# Designing a minibinder against a DUF4376 protein

The target is a DUF4376 domain-containing protein from Hyphomicrobiales.

Target sequence: MEYRNPVFSRADEGAIDMEIEHPVHGWIPFTALPNDVEEHGRELFAAAVATGNVAPYAPPVLPPPTSEGVDAERDRRITAGFIFNGFAFQSRPEDRENIMGASTAALAAMVNGAQPGDYRWHGEDSDFRWIDANNVMHPMDAQTVFAFGKAAMSHKQAHIFAARALKDMSPIPADYADDQHWLSQVA

Starting binder: MLEITIKEFDDAFLVILEKNGQKFYFLFEKDLSLDEQIEKLMKKYEPYLTEEDKAEIERKIRAFYYSNR

This is the structural model for those sequences.
Amino acid sequence: MEYRNPVFSRADEGAIDMEIEHPVHGWIPFTALPNDVEEHGRELFAAAVATGNVAPYAPPVLPPPTSEGVDAERDRRITAGFIFNGFAFQSRPEDRENIMGASTAALAAMVNGAQPGDYRWHGEDSDFRWIDANNVMHPMDAQTVFAFGKAAMSHKQAHIFAARALKDMSPIPADYADDQHWLSQVA
Amino acid sequence: MLEITIKEFDDAFLVILEKNGQKFYFLFEKDLSLDEQIEKLMKKYEPYLTEEDKAEIERKIRAFYYSNR
Repeated sequence: MEYRNPVFSRADEGAIDMEIEHPVHGWIPFTALPNDVEEHGRELFAAAVATGNVAPYAPPVLPPPTSEGVDAERDRRITAGFIFNGFAFQSRPEDRENIMGASTAALAAMVNGAQPGDYRWHGEDSDFRWIDANNVMHPMDAQTVFAFGKAAMSHKQAHIFAARALKDMSPIPADYADDQHWLSQVA
Repeated sequence: MLEITIKEFDDAFLVILEKNGQKFYFLFEKDLSLDEQIEKLMKKYEPYLTEEDKAEIERKIRAFYYSNR
């Protein structure tokens, strides 16, 4: 298998990014590891190292941090979705509007006596359902919809507070996009 | 945060994982078992992936695969 343009993709030289010549798809990107699960990955790593012509690792150049950059990362993470009851749900702006609307209606139904297990609290002839990020339908009673709205709010609030904390630093960390800064917190 | 990009070819799709400025590549062949290829990807990159990363990668790959069939 032919390869070209090998470059170390890690500072510890534990991975080589290259292009390989696929018989059908032409030159495609490939990551070779010394302990790769695939034999051709191990062979390509060894072959590239043996030539001595692997380009050195170049650390990624991070742009200077700005408050706008932190806000953009916050919004990206909020919009990426959240886990509720073990399932992934969408959290685009329109999803959040629909969640808040449903949560408001669920609260009103609870005030009017809707009970756990009543999937028709919304007054229709079929169960109330929410479609998750994997297109799975979830019947929800009013109590579950209300809890779902709280989960959506908590997801958004955690990211808002994380972004505020980052923007209050002097200087704003260059690595503000690292997961460590955006840990989900229950205060 | 883990970024996942999928580039489609006629008989394959390339999964590009990006985390902390590092890119990791894995080619899926459409005529091979999806489950076996997901397992191979997870085994290959296991030292770099959290359990949350693995769940998101699987979710996105399956959503892509079944949306385009």

Every structure and binding outcome here is computed, with no laboratory measurement behind it.

## The binder's strands and adjoining positions

Q: What does Y25W, in the binder's third strand, do to the starting design?

A: Predicted affinity falls sharply. Y25 rests against target D17, P29 and F30 and makes a backbone hydrogen bond to target T31. With tryptophan the binder cannot be placed reliably, suggesting that the larger ring does not fit.

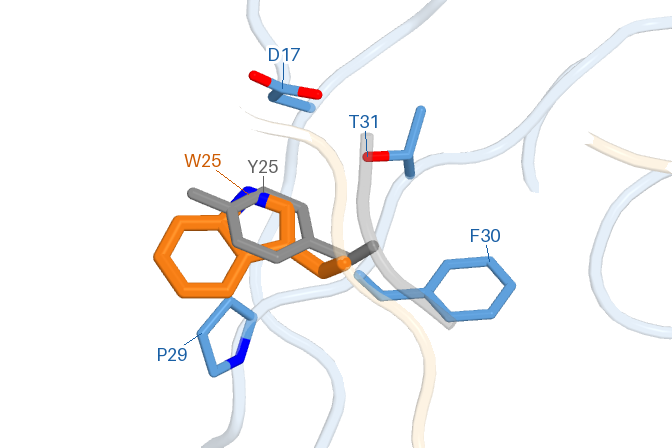
Y25W beside target D17, P29, F30 and T31, with the old side chain gray, the new one orange and target residues blue. Throughout, dashed lines are the polar contacts of just the one model drawn; some don't hold up in repeat predictions, and the text doesn't count them.

Q: How does F9L, in the first strand, fare?

A: It raises predicted affinity and is carried forward. Phenylalanine only grazes target I28, whereas leucine settles against target H25. The smaller, branched side chain may fit this surface better.

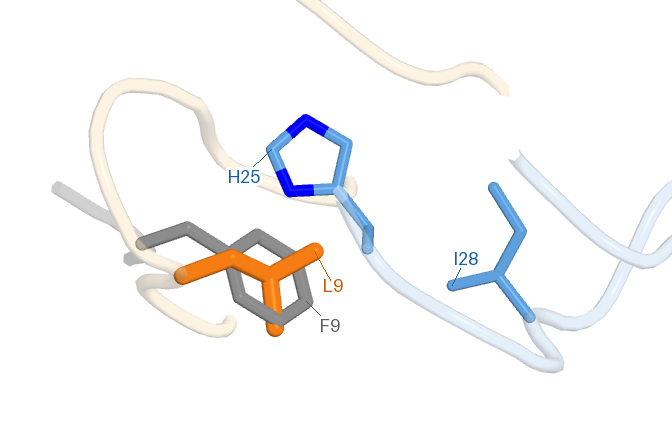
F9L with target H25 and I28.

Q: What follows from adding F24M in the third strand?

A: Predicted affinity rises again, making F9L/F24M the best design so far. Both side chains merely brush target T31, so the contacts do not explain the gain.

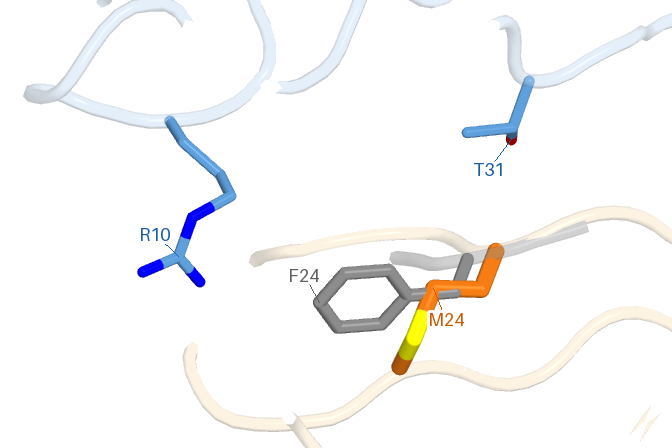
F24M with target R10 and T31.

Q: Does the loop mutation D31S matter?

A: Predicted affinity holds about level, and D31 stays. Neither residue makes lasting contact with the target.

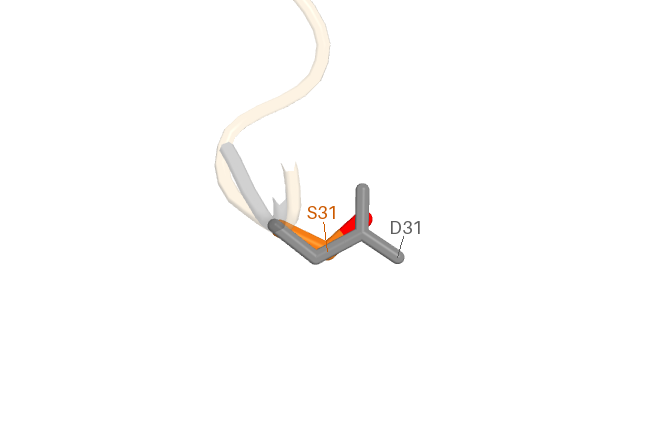
D31S, with no target residue close enough to show.

Q: What about K7R in the first strand?

A: There is little change in predicted affinity, so K7 remains. The mutation preserves a positive charge, and neither side chain steadily engages the target.

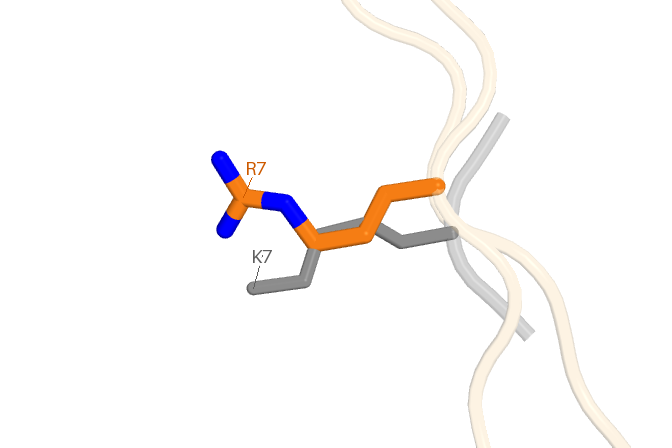
K7R, with no target residue nearby.

Q: What happens when E29K reverses a charge in the third strand?

A: Predicted affinity drops steeply. Glutamate lightly touches target H22 and H25, while lysine has no stable partner. An acid may suit these histidines better, and a new hydrogen bond from binder D11 to target H25 does not compensate.

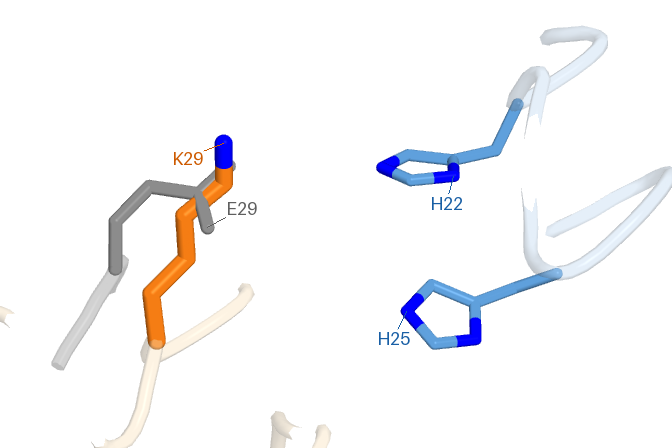
E29K with target H22 and H25.

Q: How does the second strand respond to L14K?

A: A large fall in predicted affinity follows. Both residues lie against target P29, so the likely cost is chemical: a charged group replaces a hydrophobic one beside the nonpolar proline ring.

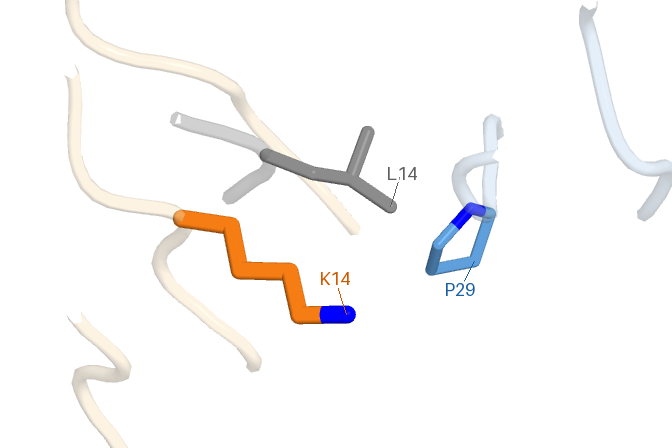
L14K with target P29.

Q: What is the effect of P47G in the first helix?

A: Predicted affinity falls. Neither residue holds a target contact, and binder D10 even gains a backbone hydrogen bond to target H25. The contacts leave the loss unexplained, though glycine may loosen the backbone.

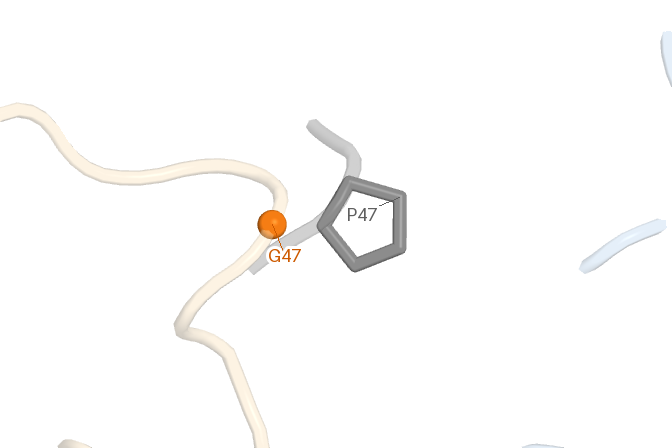
P47G, with no target residue in range.

Q: How does L9W/G21N/Y25I, spanning two strands and a loop, compare with the best design so far?

A: Its predicted affinity is far lower, and no dependable docking emerges. Beforehand, binder L9 meets target H25, binder G21 skims target P60, and binder Y25 engages target P29, F30 and T31. This variant cannot apportion the loss among its mutations.

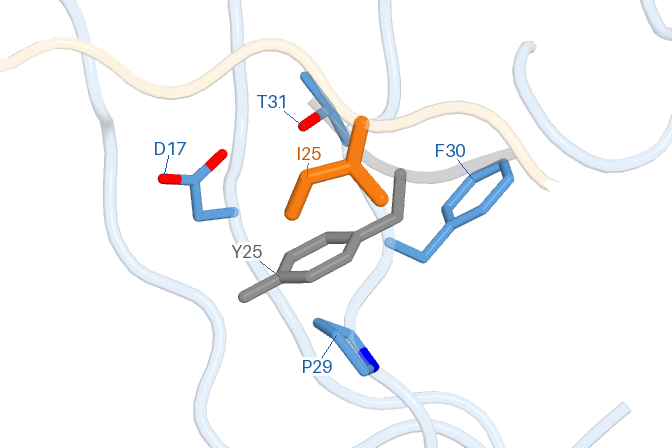
Y25I with target D17, P29, F30 and T31.

## The binder's second helix and the loops

Q: What does M1G/Q22I/A55I do, changing the N-terminus, third strand and second helix together?

A: Predicted affinity rises, and all three join F9L/F24M in the best design so far. The binder shifts on the target. G1 makes a backbone hydrogen bond to target E73, where methionine only brushed target R76. I22 still leans on target R10 but lacks glutamine's hydrogen bond to it. I55 nestles against target G81, F82, I83 and A88, a largely nonpolar patch that alanine did not engage.

Binder K19 also gains a salt bridge to target D179, while binder N20 and T50 meet target A177 and D179, respectively. No single mutation can be credited from this variant alone.

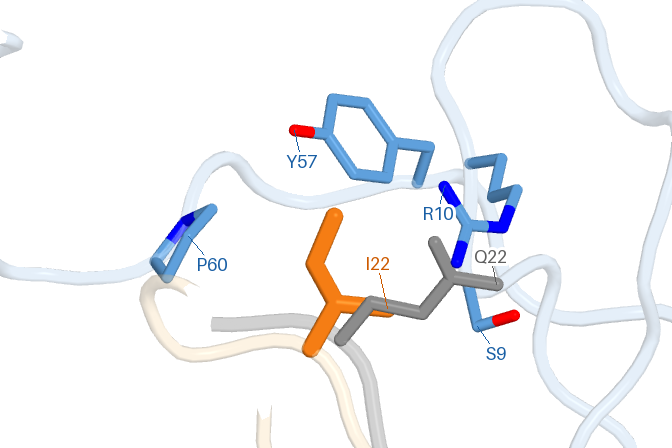
Q22I with target S9, R10, Y57 and P60, the old binder overlaid on the new pose.

Q: What comes of N20D, in the loop between the second and third strands?

A: It lowers predicted affinity. Asparagine contacts target A177 and hydrogen-bonds to target D178, whereas aspartate only grazes target P60, plausibly because the two acids repel. Binder G1, T50 and E51 also lose their respective contacts with target E73, D179 and I83.

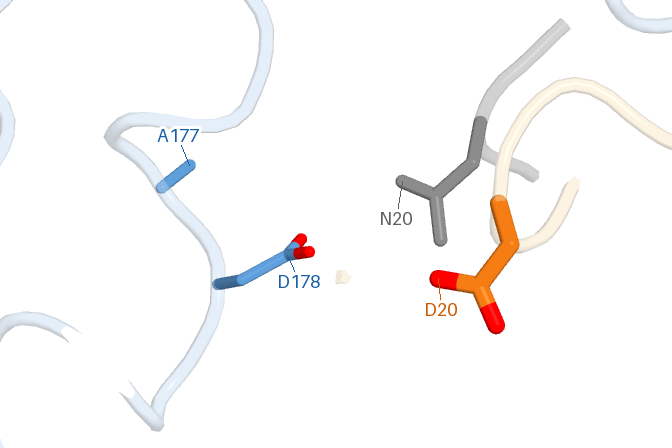
N20D with target A177 and D178.

Q: And I55D, in the second helix?

A: Predicted affinity falls. Aspartate gives up isoleucine's contacts with target G81, F82, I83 and A88, and the binder shifts, losing interactions made by its G1, K19 and N20. This suggests that a hydrophobic residue here helps hold the arrangement.

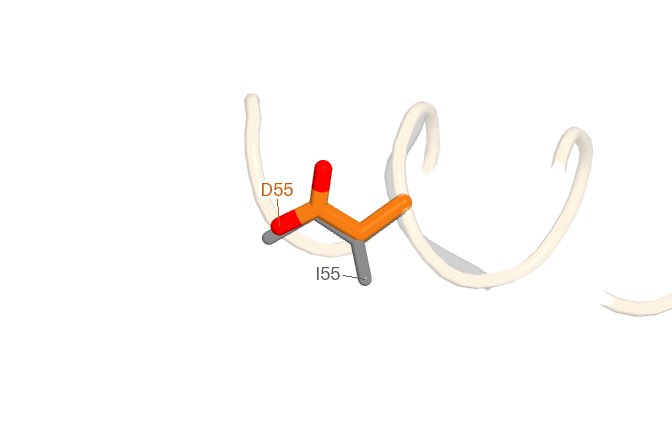
I55D, the old binder overlaid on the new pose, with no target residue near enough to draw.

Q: What does the loop mutation G21N do on its own?

A: Predicted affinity falls a long way. Glycine lightly touches target P60 and L62. Asparagine presses closer to that proline, but binder N20, E51 and E52 lose their packing against target A177, I83 and R77, respectively. The turn may need a backbone shape that favors glycine.

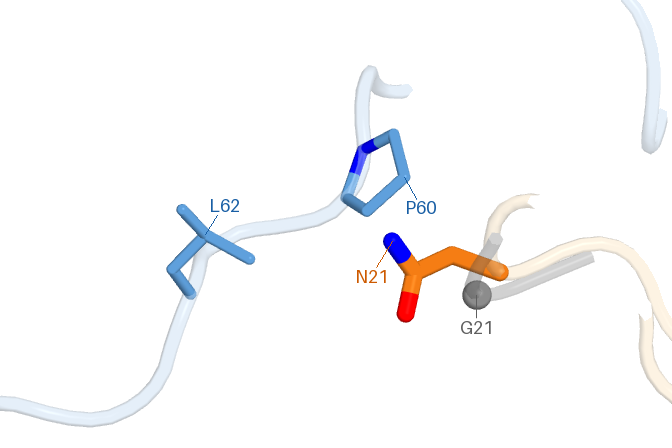
G21N with target P60 and L62.

Q: How does D10S, in the loop after the first strand, turn out?

A: Predicted affinity is essentially unchanged, and D10 is kept. Either residue makes only glancing contact with target H25, so this charge seems dispensable.

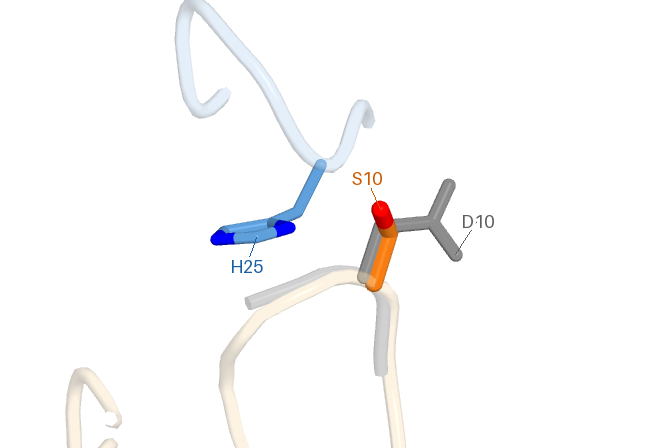
D10S with target H25.

## Around target R10, T31 and P60

Q: What does Y48S change in the first helix?

A: It brings a steep fall in predicted affinity. Tyrosine lies against target R10, while serine hydrogen-bonds to it instead. That bond apparently cannot replace a broad aromatic surface against arginine.

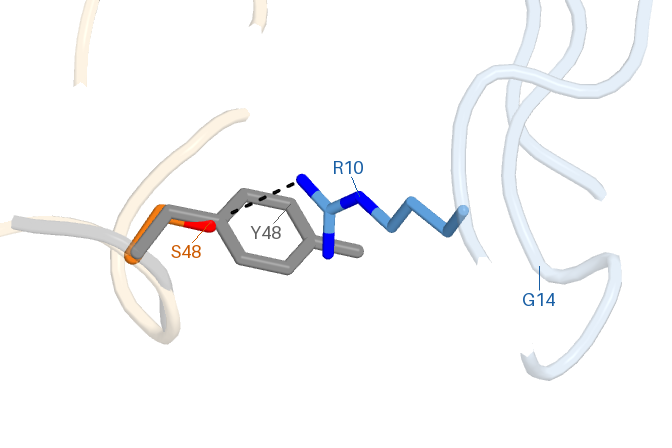
Y48S with target R10 and G14.

Q: How does M24W fare in the third strand?

A: Predicted affinity drops heavily. Methionine skims target R10 and T31, and tryptophan only the latter. Binder I22 and Y25 gain contacts with target S9 and D17, but binder N20 and E52 lose packing against target A177 and R77. Since methionine also outperforms phenylalanine, a flexible chain probably fits better than a rigid ring.

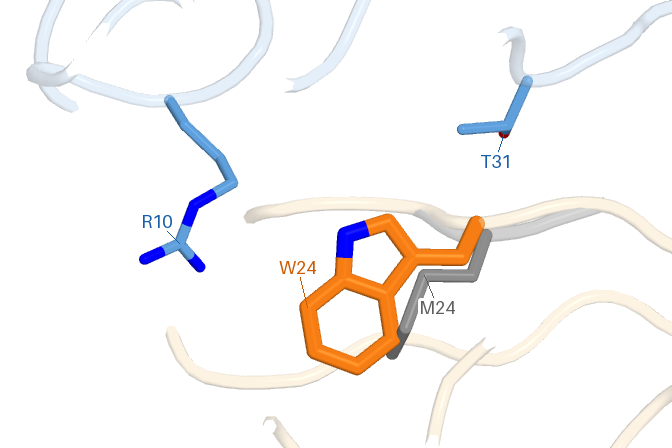
M24W with target R10 and T31.

Q: What results from K44R in the first helix?

A: Predicted affinity falls greatly, and the binder's placement becomes uncertain. Lysine hydrogen-bonds to the backbone of target T31, fits against target L33, D36 and V37, and forms a salt bridge with that aspartate. Arginine keeps the charge, but its broader tip may not fit.

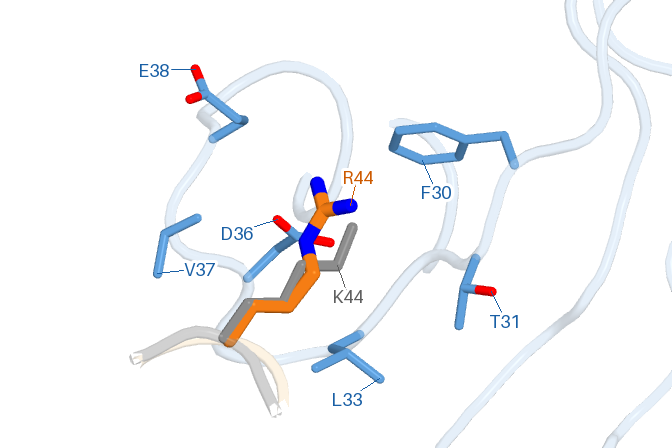
K44R overlaid on the earlier pose, with target F30, T31, L33, D36, V37 and E38.

Q: What happens with G21Y, in the loop before the third strand?

A: Predicted affinity falls. Tyrosine covers target P60, L62 and P63 more fully than glycine does, but binder E52 loses its packing against target R77 and its hydrogen bonds to target H155 and H159. The smaller asparagine costs more, so losing glycine's backbone freedom is a likelier cause than bulk alone.

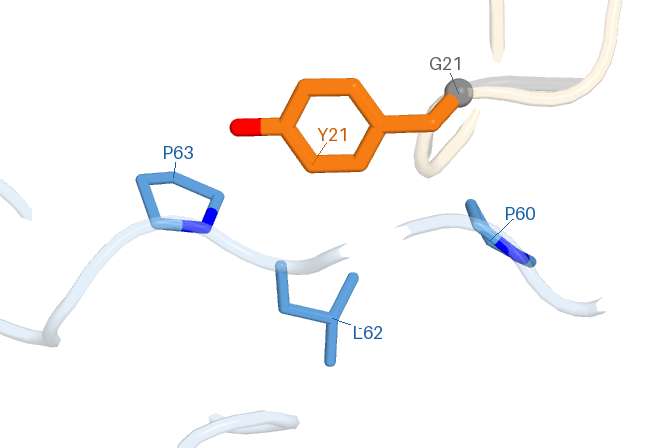
G21Y with target P60, L62 and P63.

## The whole interface

The best design overall is M1G/F9L/Q22I/F24M/A55I, with a confidently modelled interface and much higher predicted affinity than the start.

Its sequence: GLEITIKELDDAFLVILEKNGIKMYFLFEKDLSLDEQIEKLMKKYEPYLTEEDKIEIERKIRAFYYSNR

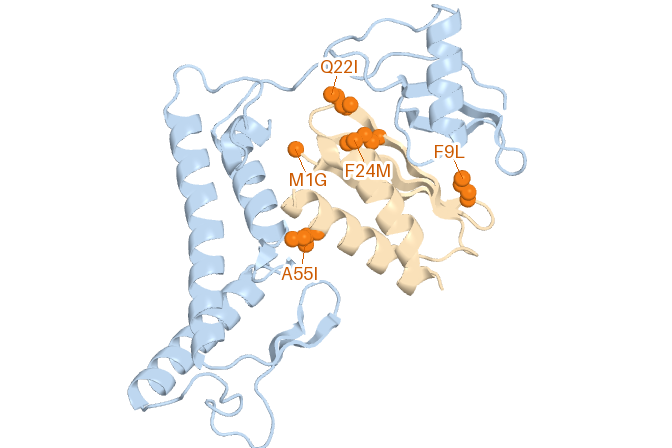
The final complex, target pale blue and binder pale orange, with side chains that differ from the start as orange spheres.

Along the target stretch from H25 to T31, the predictions favor leucine at binder positions 9 and 14, methionine at 24, tyrosine at 25 and glutamate at 29. In the first helix, they favor lysine at 44 for target T31 and D36, and tyrosine at 48 against target R10.

The target's nonpolar patch around F82 and I83 is predicted to prefer a hydrophobic residue such as isoleucine at binder position 55. Polar contacts complete the modelled interface: binder E52, D53 and E56 pair with target R76 or R77, binder K19 with target D179, and neutral binder N20 with target D178. Glycine is favored at binder position 21.

In the binder, the predictions argue against lysine at 14 or 29, aspartate at 20 or 55, tryptophan at 24 or 25, arginine at 44, glycine at 47 and serine at 48. They also caution against judging a mutation by the contact it adds, since a local gain can come with losses elsewhere.